# Redesigning an antibody Fv against an HMA domain

The surface this antibody covers is made mostly of loops, bordered by helical segments and a little strand. It offers two tyrosines, several small or aliphatic residues, exposed backbone and some charged side chains. The target is an HMA domain-containing protein from Mycoplasmatota, possibly just one domain of it.

Target sequence: MSTVYLRCKGIYPAGCVTAIEHVLYRQGITHFEYDVANKHAKVVFDENIVTVDQMLKKIREIGYDAEVAGLDEKDEW

Starting Fv: VH: QVQLQQSGAELVKPGASVKLSCKASGYDITEGIIQWVKQRPGQGLEWIGEIIPALDLTNYNQKFKGKATLTVDTSSSTAYMQLSSLTSEDSAVYYCANVGPDRIYWGQGTTLTVSS VL: DVVMTQTPLSLPVSLGDQASISCRSSQSLEDSNGNTYLHWYLQKPGQSPKLLIYKVSNRFSGVPDRFSGSGSGTDFTLKISRVEAEDLGVYFCSQTLELPVTFGGGTKLEIK

This is the structural model for those sequences.
Amino acid sequence: MSTVYLRCKGIYPAGCVTAIEHVLYRQGITHFEYDVANKHAKVVFDENIVTVDQMLKKIREIGYDAEVAGLDEKDEW
Amino acid sequence: QVQLQQSGAELVKPGASVKLSCKASGYDITEGIIQWVKQRPGQGLEWIGEIIPALDLTNYNQKFKGKATLTVDTSSSTAYMQLSSLTSEDSAVYYCANVGPDRIYWGQGTTLTVSS
Amino acid sequence: DVVMTQTPLSLPVSLGDQASISCRSSQSLEDSNGNTYLHWYLQKPGQSPKLLIYKVSNRFSGVPDRFSGSGSGTDFTLKISRVEAEDLGVYFCSQTLELPVTFGGGTKLEIK
Repeated sequence: MSTVYLRCKGIYPAGCVTAIEHVLYRQGITHFEYDVANKHAKVVFDENIVTVDQMLKKIREIGYDAEVAGLDEKDEW
Repeated sequence: QVQLQQSGAELVKPGASVKLSCKASGYDITEGIIQWVKQRPGQGLEWIGEIIPALDLTNYNQKFKGKATLTVDTSSSTAYMQLSSLTSEDSAVYYCANVGPDRIYWGQGTTLTVSS
Repeated sequence: DVVMTQTPLSLPVSLGDQASISCRSSQSLEDSNGNTYLHWYLQKPGQSPKLLIYKVSNRFSGVPDRFSGSGSGTDFTLKISRVEAEDLGVYFCSQTLELPVTFGGGTKLEIK
């Protein structure tokens, strides 16, 4: 099990969090949680089921954009 | 290349419903977000809502909940907006737009006239 | 909802003049990464809106360099250094940080 933190970007970030939650669960992630204070999404996944690159590609295909959050966030995992 | 072709002008009576169409060509309609915008003559723009065709997921402006219904038929590459219980306040030009991470394409608009 | 307020409502100019249009938002349009989601559109008579400037100051493809955008937080400006006939129409600002997407009321640039 792996954890990645994702942040919405691009010209049109509004609605992105809700949309990526839907698409990522369809890709087989285990858990999705949005951290309002740090403005990033915590995604727990099995790397044998889906990769971060596959997540980002699909997010762009549906009309949004996201990036892996930097190390500037406190990482308790 | 990329085009959004909207349906022709409509003249309808108060109380009726109308279904406006927005046909995509030159790209896969499941790529991107289809947004709908209202413009009354001489007025600004109001965002009605959006549909994400790949997810069949909609987001509505609270002002248009119950007024507008957004759908998509991916097999015909066409997005639709149904407007119900029409009044003179619904007379406007309605635009659809395809929005992606680094692009936006507008349709040509559909004029709706609600008149007794 | 984020309220977008534009001034002036009408801006009569002579060709070759400088023009300046103001847009204010009811809350900051900046996200935690320093991105600001304020955009400018031009709608010419009988046409759909066209994107001019995105994220405050970035010119969209094909937009002449006489158009420039500036501002931060809640206060934004679109400038046209020398107005040409093709620049006439209604300009509006827009925010995409939060749903619903909202637009300013528009500024009509017209020849006096």

All structures and outcomes here come from prediction, not measurement. Numbering runs sequentially along each chain. Binder residues always carry VH or VL, and residues without a prefix belong to the target. Each variant is compared with the parent, the best design so far.

## VL S32T

Problem: Is a gain, a loss or no change predicted from VL S32T?

Solution: No change, so the parent stays. In CDR-L1, serine only grazes target K39, while threonine rests against it. The extra methyl group adds contact without an evident benefit.

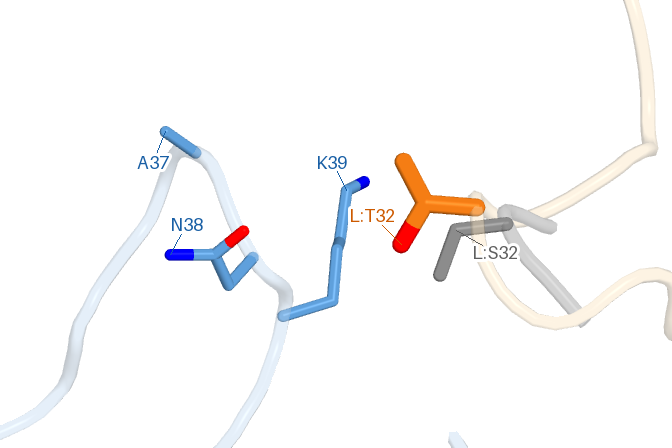
VL S32T beside target A37, N38 and K39, with the old side chain gray, the new one orange and target residues blue. Each close-up shows one of several predicted models, with close polar atoms joined by dashes; the discussion ignores those that don't recur across predictions.

## VH I52W

Problem: Could VH I52W be a favourable change for binding?

Solution: No, it is predicted to be strongly unfavourable and is dropped. The CDR-H2 isoleucine lies against target Y64, whereas the tryptophan cannot be placed reliably. Its bulk may be hard to accommodate, but that remains a guess.

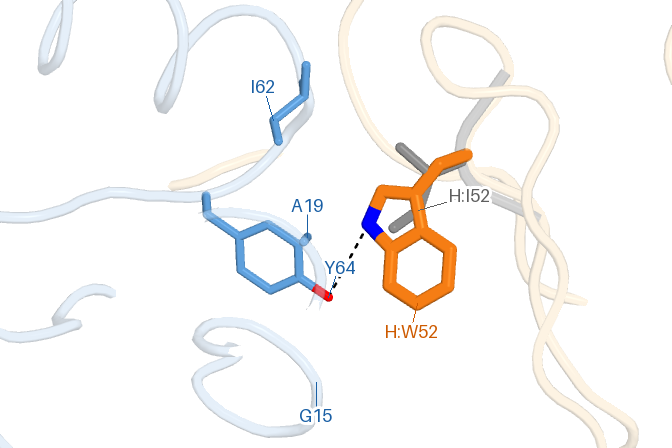
VH I52W with target G15, A19, I62 and Y64.

## VL H39M

Problem: Does the VL H39M variant hold onto the target as well as before?

Solution: Yes, and the predicted hold is even better, making this the new parent. The CDR-L1 histidine contacts target I11, while methionine reaches Y12. A flexible, nonpolar side chain plausibly suits this hydrophobic pair. VL S32 also gains a hydrogen bond to the N38 backbone.

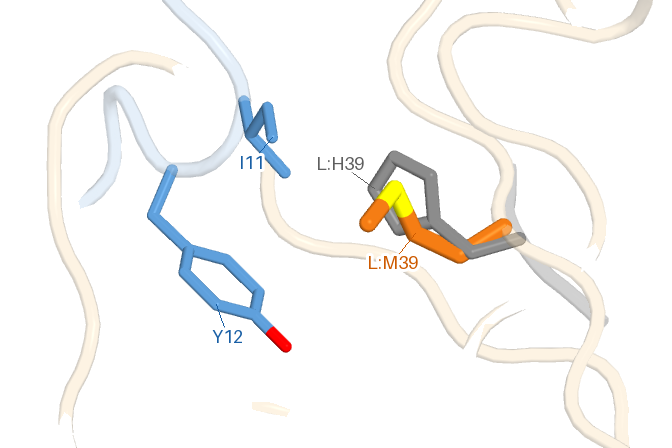
VL H39M with target I11 and Y12.

## VH D102E and VL T96W/L99K

Problem: Does combining VH D102E with VL T96W/L99K enhance affinity over the parent?

Solution: No, predicted affinity is diminished, and none is kept. In CDR-H3, glutamate forms a salt bridge with target R60, which aspartate only brushes. In CDR-L3, tryptophan still contacts Y12 but lacks threonine's hydrogen bonds to the I11 and A14 backbone, and lysine keeps leucine's contact with A14 but not G15. Bonds to Y64, N38 and R7 vanish elsewhere. These losses may outweigh the salt bridge, though no single mutation can be blamed.

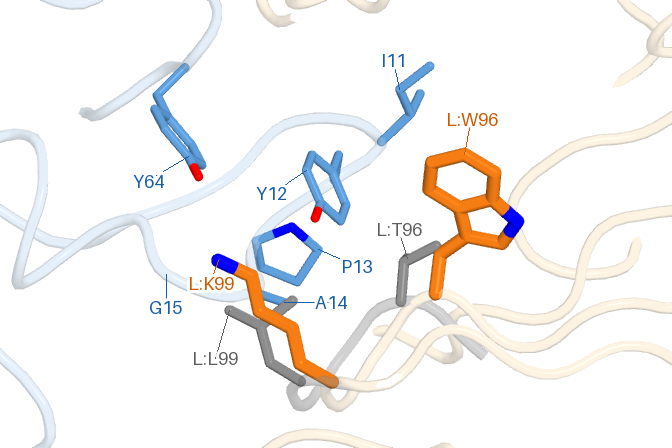
VL T96W/L99K with target I11 through G15 and Y64.

## VH E31Y/I33V/I52W

Problem: What effect does VH E31Y/I33V/I52W have on affinity?

Solution: Computed affinity decreases, so the parent stands. In CDR-H1, tyrosine trades glutamate's faint contact with target E61 for G63, and valine meets Y12 where isoleucine covers G63 and Y64. The CDR-H2 tryptophan now spreads beyond Y64 onto G15, C16, A19 and I62. However, hydrogen bonds from VH G32 to E61 and VH E50 to Y64 disappear, suggesting that the added packing comes at the expense of polar fit.

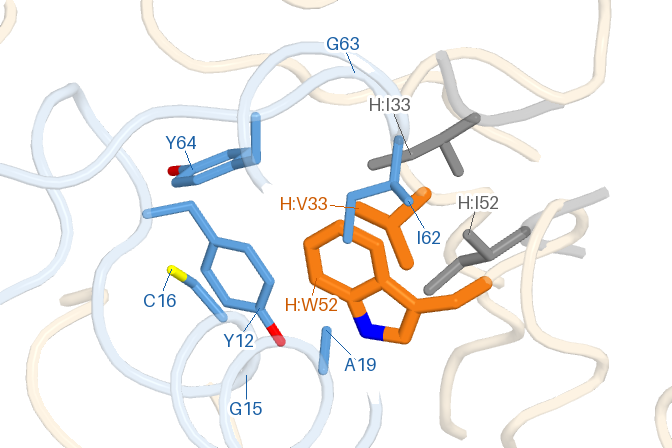
VH I33V/I52W with target Y12, G15, C16, A19 and I62 through Y64.

## VL S32T alongside VL M39

Problem: Gain, loss or no change from VL S32T on the current parent?

Solution: No change is predicted, and serine stays. Here it hydrogen-bonds to the target N38 backbone and leans on K39, while threonine only skims A37, N38 and K39. VL N33 also loses its bond to R7. These contacts appear to matter little.

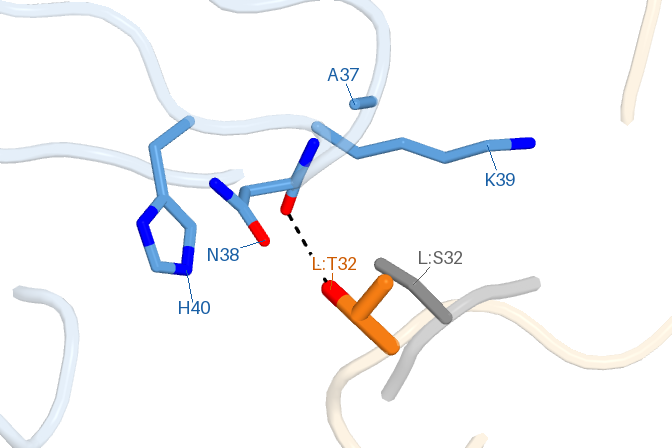
VL S32T with target A37, N38, K39 and H40.

## VH I33R/D102N and VL S32T

Problem: Would you call VH I33R/D102N with VL S32T favourable for binding?

Solution: Yes, the prediction is favourable, and all three enter the parent. The CDR-H1 arginine preserves isoleucine's packing against target G63 and Y64, adding hydrogen bonds to Y64 and the backbone of Y12, A14 and G63. Arginine suits such a site because its long stem can pack while its tip donates to carbonyls.

The CDR-H3 asparagine makes only glancing contacts, like the aspartate before it. VL T32 keeps K39 but loses the N38 bond, and CDR-H2 sheds some packing. Arginine is the likeliest contributor, but it is not tested alone.

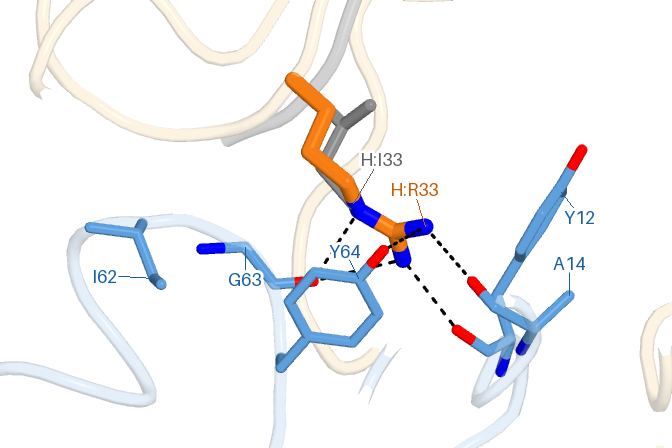
VH I33R with target Y12, A14, I62, G63 and Y64.

## VH L55Y

Problem: Does the VH L55Y variant grip the target as well as its parent?

Solution: No, it is expected to hold less well, so leucine remains. This CDR-H2 leucine nestles against target V23, R26 and I62, with its backbone hydrogen-bonded to R26. Tyrosine keeps the packing and reaches K58, but both its backbone and that of VH A54 lose their bonds to R26. The larger ring may displace the loop. VH R33 also loses its bond to A14.

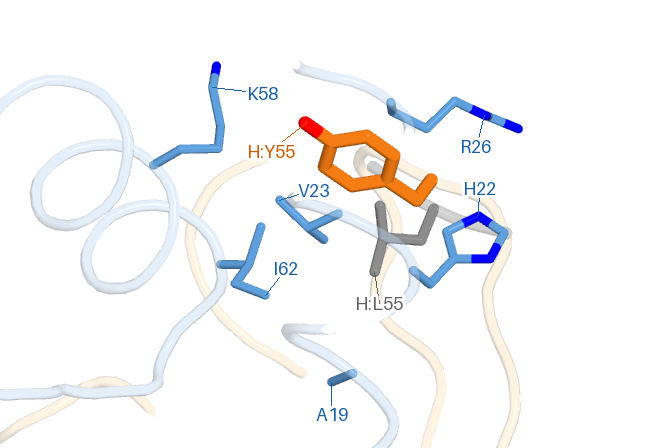
VH L55Y with target A19, H22, V23, R26, K58 and I62.

## VH N102A

Problem: Does VH N102A show enhanced affinity over the parent?

Solution: No, modelled affinity is comparable, and asparagine is retained. It lightly touches target G10, I11, R60 and D65 from CDR-H3, whereas alanine brushes only I11. Hydrogen bonds from VH R33 to A14 and VH P101 to I11 also go, so neither seems essential here.

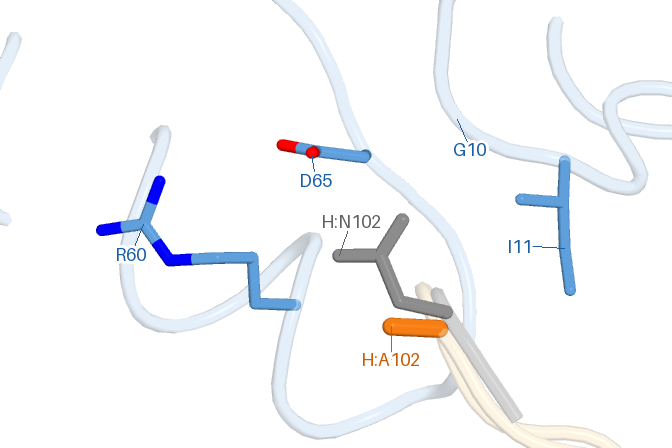
VH N102A with target G10, I11, R60 and D65.

## VH L57P

Problem: How does VH L57P affect affinity?

Solution: Predicted affinity decreases, and the variant is set aside. The CDR-H2 leucine covers A19 and H22 on a target helix, while proline finds no lasting contact. It probably lacks the reach, and it also constrains the backbone. The bond from VH R33 to A14 goes too, but the previous variant loses that harmlessly.

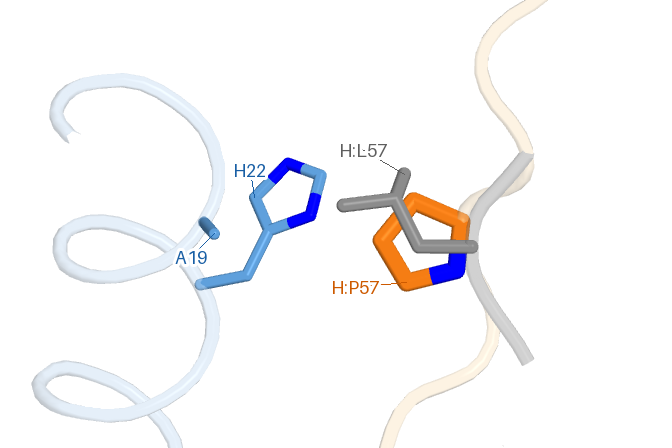
VH L57P with target A19 and H22.

## VL Y37E

Problem: Does VL Y37E bring a gain, a loss or no change?

Solution: A predicted loss, so tyrosine stays. Its ring in CDR-L1 lies against target I11 and P13, and glutamate keeps only P13. New hydrogen bonds form elsewhere to the C8 and G10 backbone, while those from VL T96 to I11 and VH R33 to A14 break. A carboxylate is probably a poor partner for this nonpolar patch.

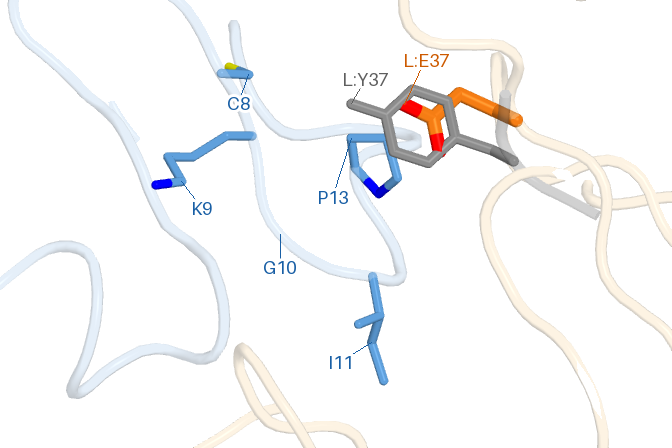
VL Y37E with target C8, K9, G10, I11 and P13.

## VL T32S

Problem: Is the reversion VL T32S favourable for binding?

Solution: It is predicted to be neutral, and the parent keeps threonine. Either CDR-L1 residue sits against target K39. This suggests that the earlier triple mutation owes its gain to the VH changes.

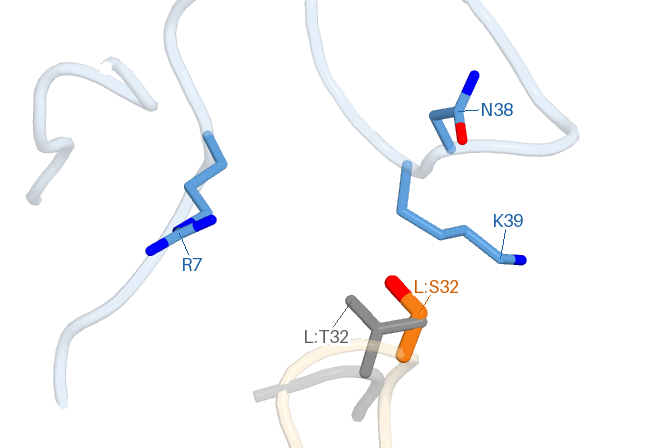
VL T32S with target R7, N38 and K39.

## VL T96N

Problem: With VL T96N, does the binder still hold on as well?

Solution: Yes, and better still in the prediction, so this becomes the parent. The CDR-L3 asparagine gives up threonine's hydrogen bond to the target I11 backbone but keeps the Y12 packing and the backbone-to-backbone bond with A14. It adds P13 contact and a side-chain bond to the A14 backbone.

In CDR-H3, VH P101 and VH N102 gain bonds to the backbone of Y12 and I11, respectively. Meanwhile, VH Q35 lets go of Y12, and VH R33 of A14. The small amide may allow a better overall match to this loop's backbone.

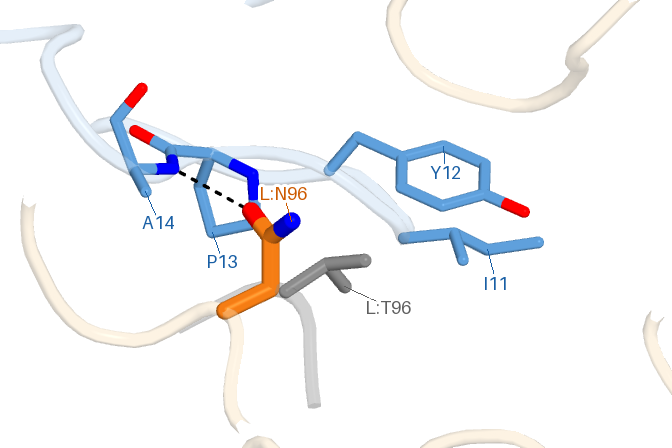
VL T96N with target I11, Y12, P13 and A14.

## VH R33M/G100D and VL Y54P

Problem: Is affinity enhanced by VH R33M/G100D together with VL Y54P?

Solution: No, computed affinity is greatly diminished, and all three are discarded. Methionine in CDR-H1 contacts target Y12, G63 and Y64 but cannot replace arginine's hydrogen bonds to the backbone. Aspartate, like the CDR-H3 glycine, hardly meets the target, and the framework proline keeps tyrosine's contact with I11. VH P101 loses its backbone bonds to I11 and Y12 and its Y64 packing, although VH Q35 and VH E50 gain bonds to Y12. Weaker backbone recognition is a plausible cause, but the mutations' shares are unresolved.

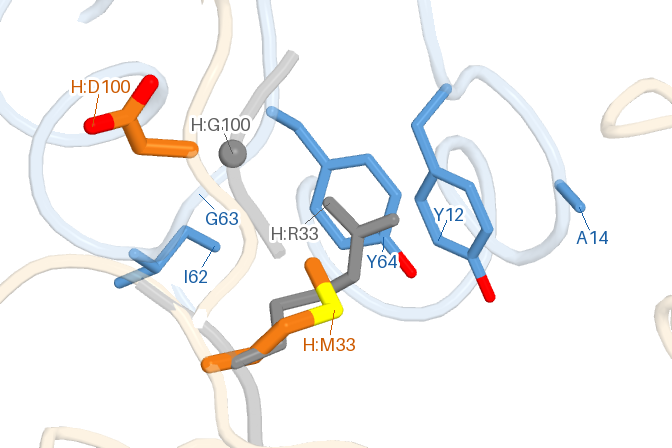
VH R33M/G100D with target Y12, A14, I62, G63 and Y64.

## VL Y54L

Problem: What does VL Y54L do to affinity?

Solution: Modelled affinity decreases, leaving the parent unchanged. Both residues meet target I11 from the framework, so the direct contact does not explain the result. As in the variant with proline here, VH P101 loses its bonds to I11 and Y12 and its Y64 packing, while VH Q35 regains Y12. The tyrosine may help position CDR-H3.

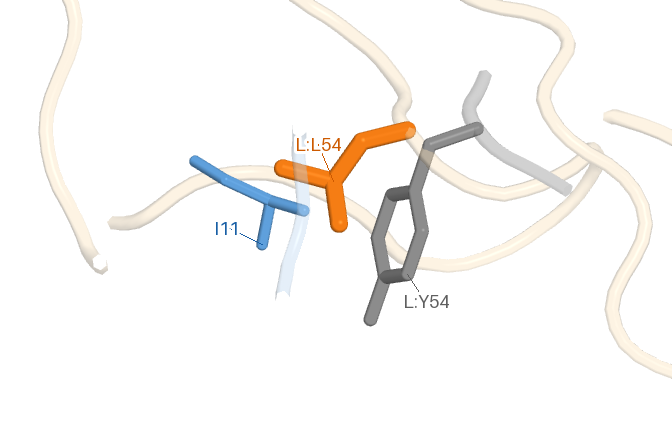
VL Y54L with target I11.

## VL K55N

Problem: Gain, loss or no change from VL K55N?

Solution: No change is predicted, and lysine stays. It only skims target G10 from CDR-L2, and asparagine makes no consistent contact, so there seems little to lose.

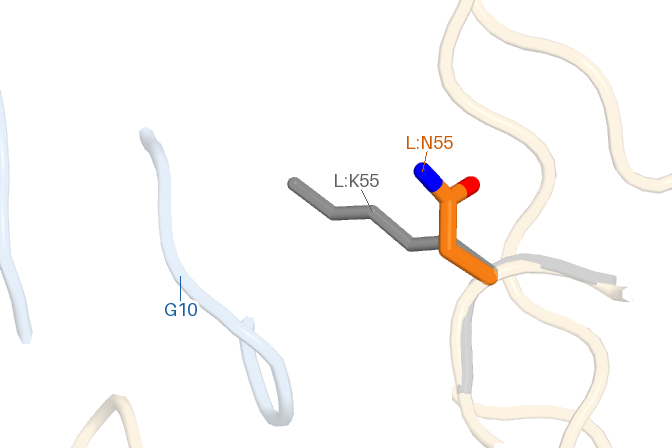
VL K55N with target G10.

## The final design

The best design carries VH I33R/D102N and VL S32T/H39M/T96N. It is predicted to bind far better than the starting Fv, and its interface is modelled with confidence.

Final Fv: VH: QVQLQQSGAELVKPGASVKLSCKASGYDITEGRIQWVKQRPGQGLEWIGEIIPALDLTNYNQKFKGKATLTVDTSSSTAYMQLSSLTSEDSAVYYCANVGPNRIYWGQGTTLTVSS VL: DVVMTQTPLSLPVSLGDQASISCRSSQSLEDTNGNTYLMWYLQKPGQSPKLLIYKVSNRFSGVPDRFSGSGSGTDFTLKISRVEAEDLGVYFCSQNLELPVTFGGGTKLEIK

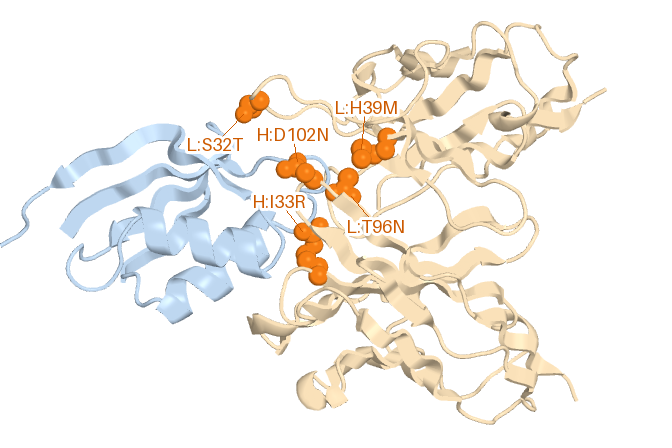
The final complex, with the target pale blue, the binder pale orange and side chains that differ from the start as orange spheres.

## What this target wants from a binder

The predictions favour hydrogen bonds to the target's exposed backbone, especially from I11 to A14 and at G63. Arginine at VH 33 and asparagine at VL 96 supply these through their side chains, although the arginine's contribution is never isolated. VH N102 adds a bond to I11, and the backbones of VH P101 and VH G32 pair with I11 and Y12, and with E61, respectively.

Around those bonds, the models prefer well-fitted hydrophobic side chains. Methionine at VL 39 and tyrosines at VL 37 and VL 54 cover target I11, Y12 and P13, while leucines at VH 55 and VH 57 meet the helical surface. The substitutions tried at VL 32 and VL 55 make little difference, as does alanine at VH 102 before VL T96N is added.

The predictions discourage large aromatics at VH 52 and VH 55, proline at VH 57, glutamate at VL 37 and smaller aliphatic replacements for VL Y54. Tryptophan at VL 96 is also suspect, though tested only in combination. Extra contact area or a new salt bridge does not appear to pay when it disturbs the fit against the target's central loops.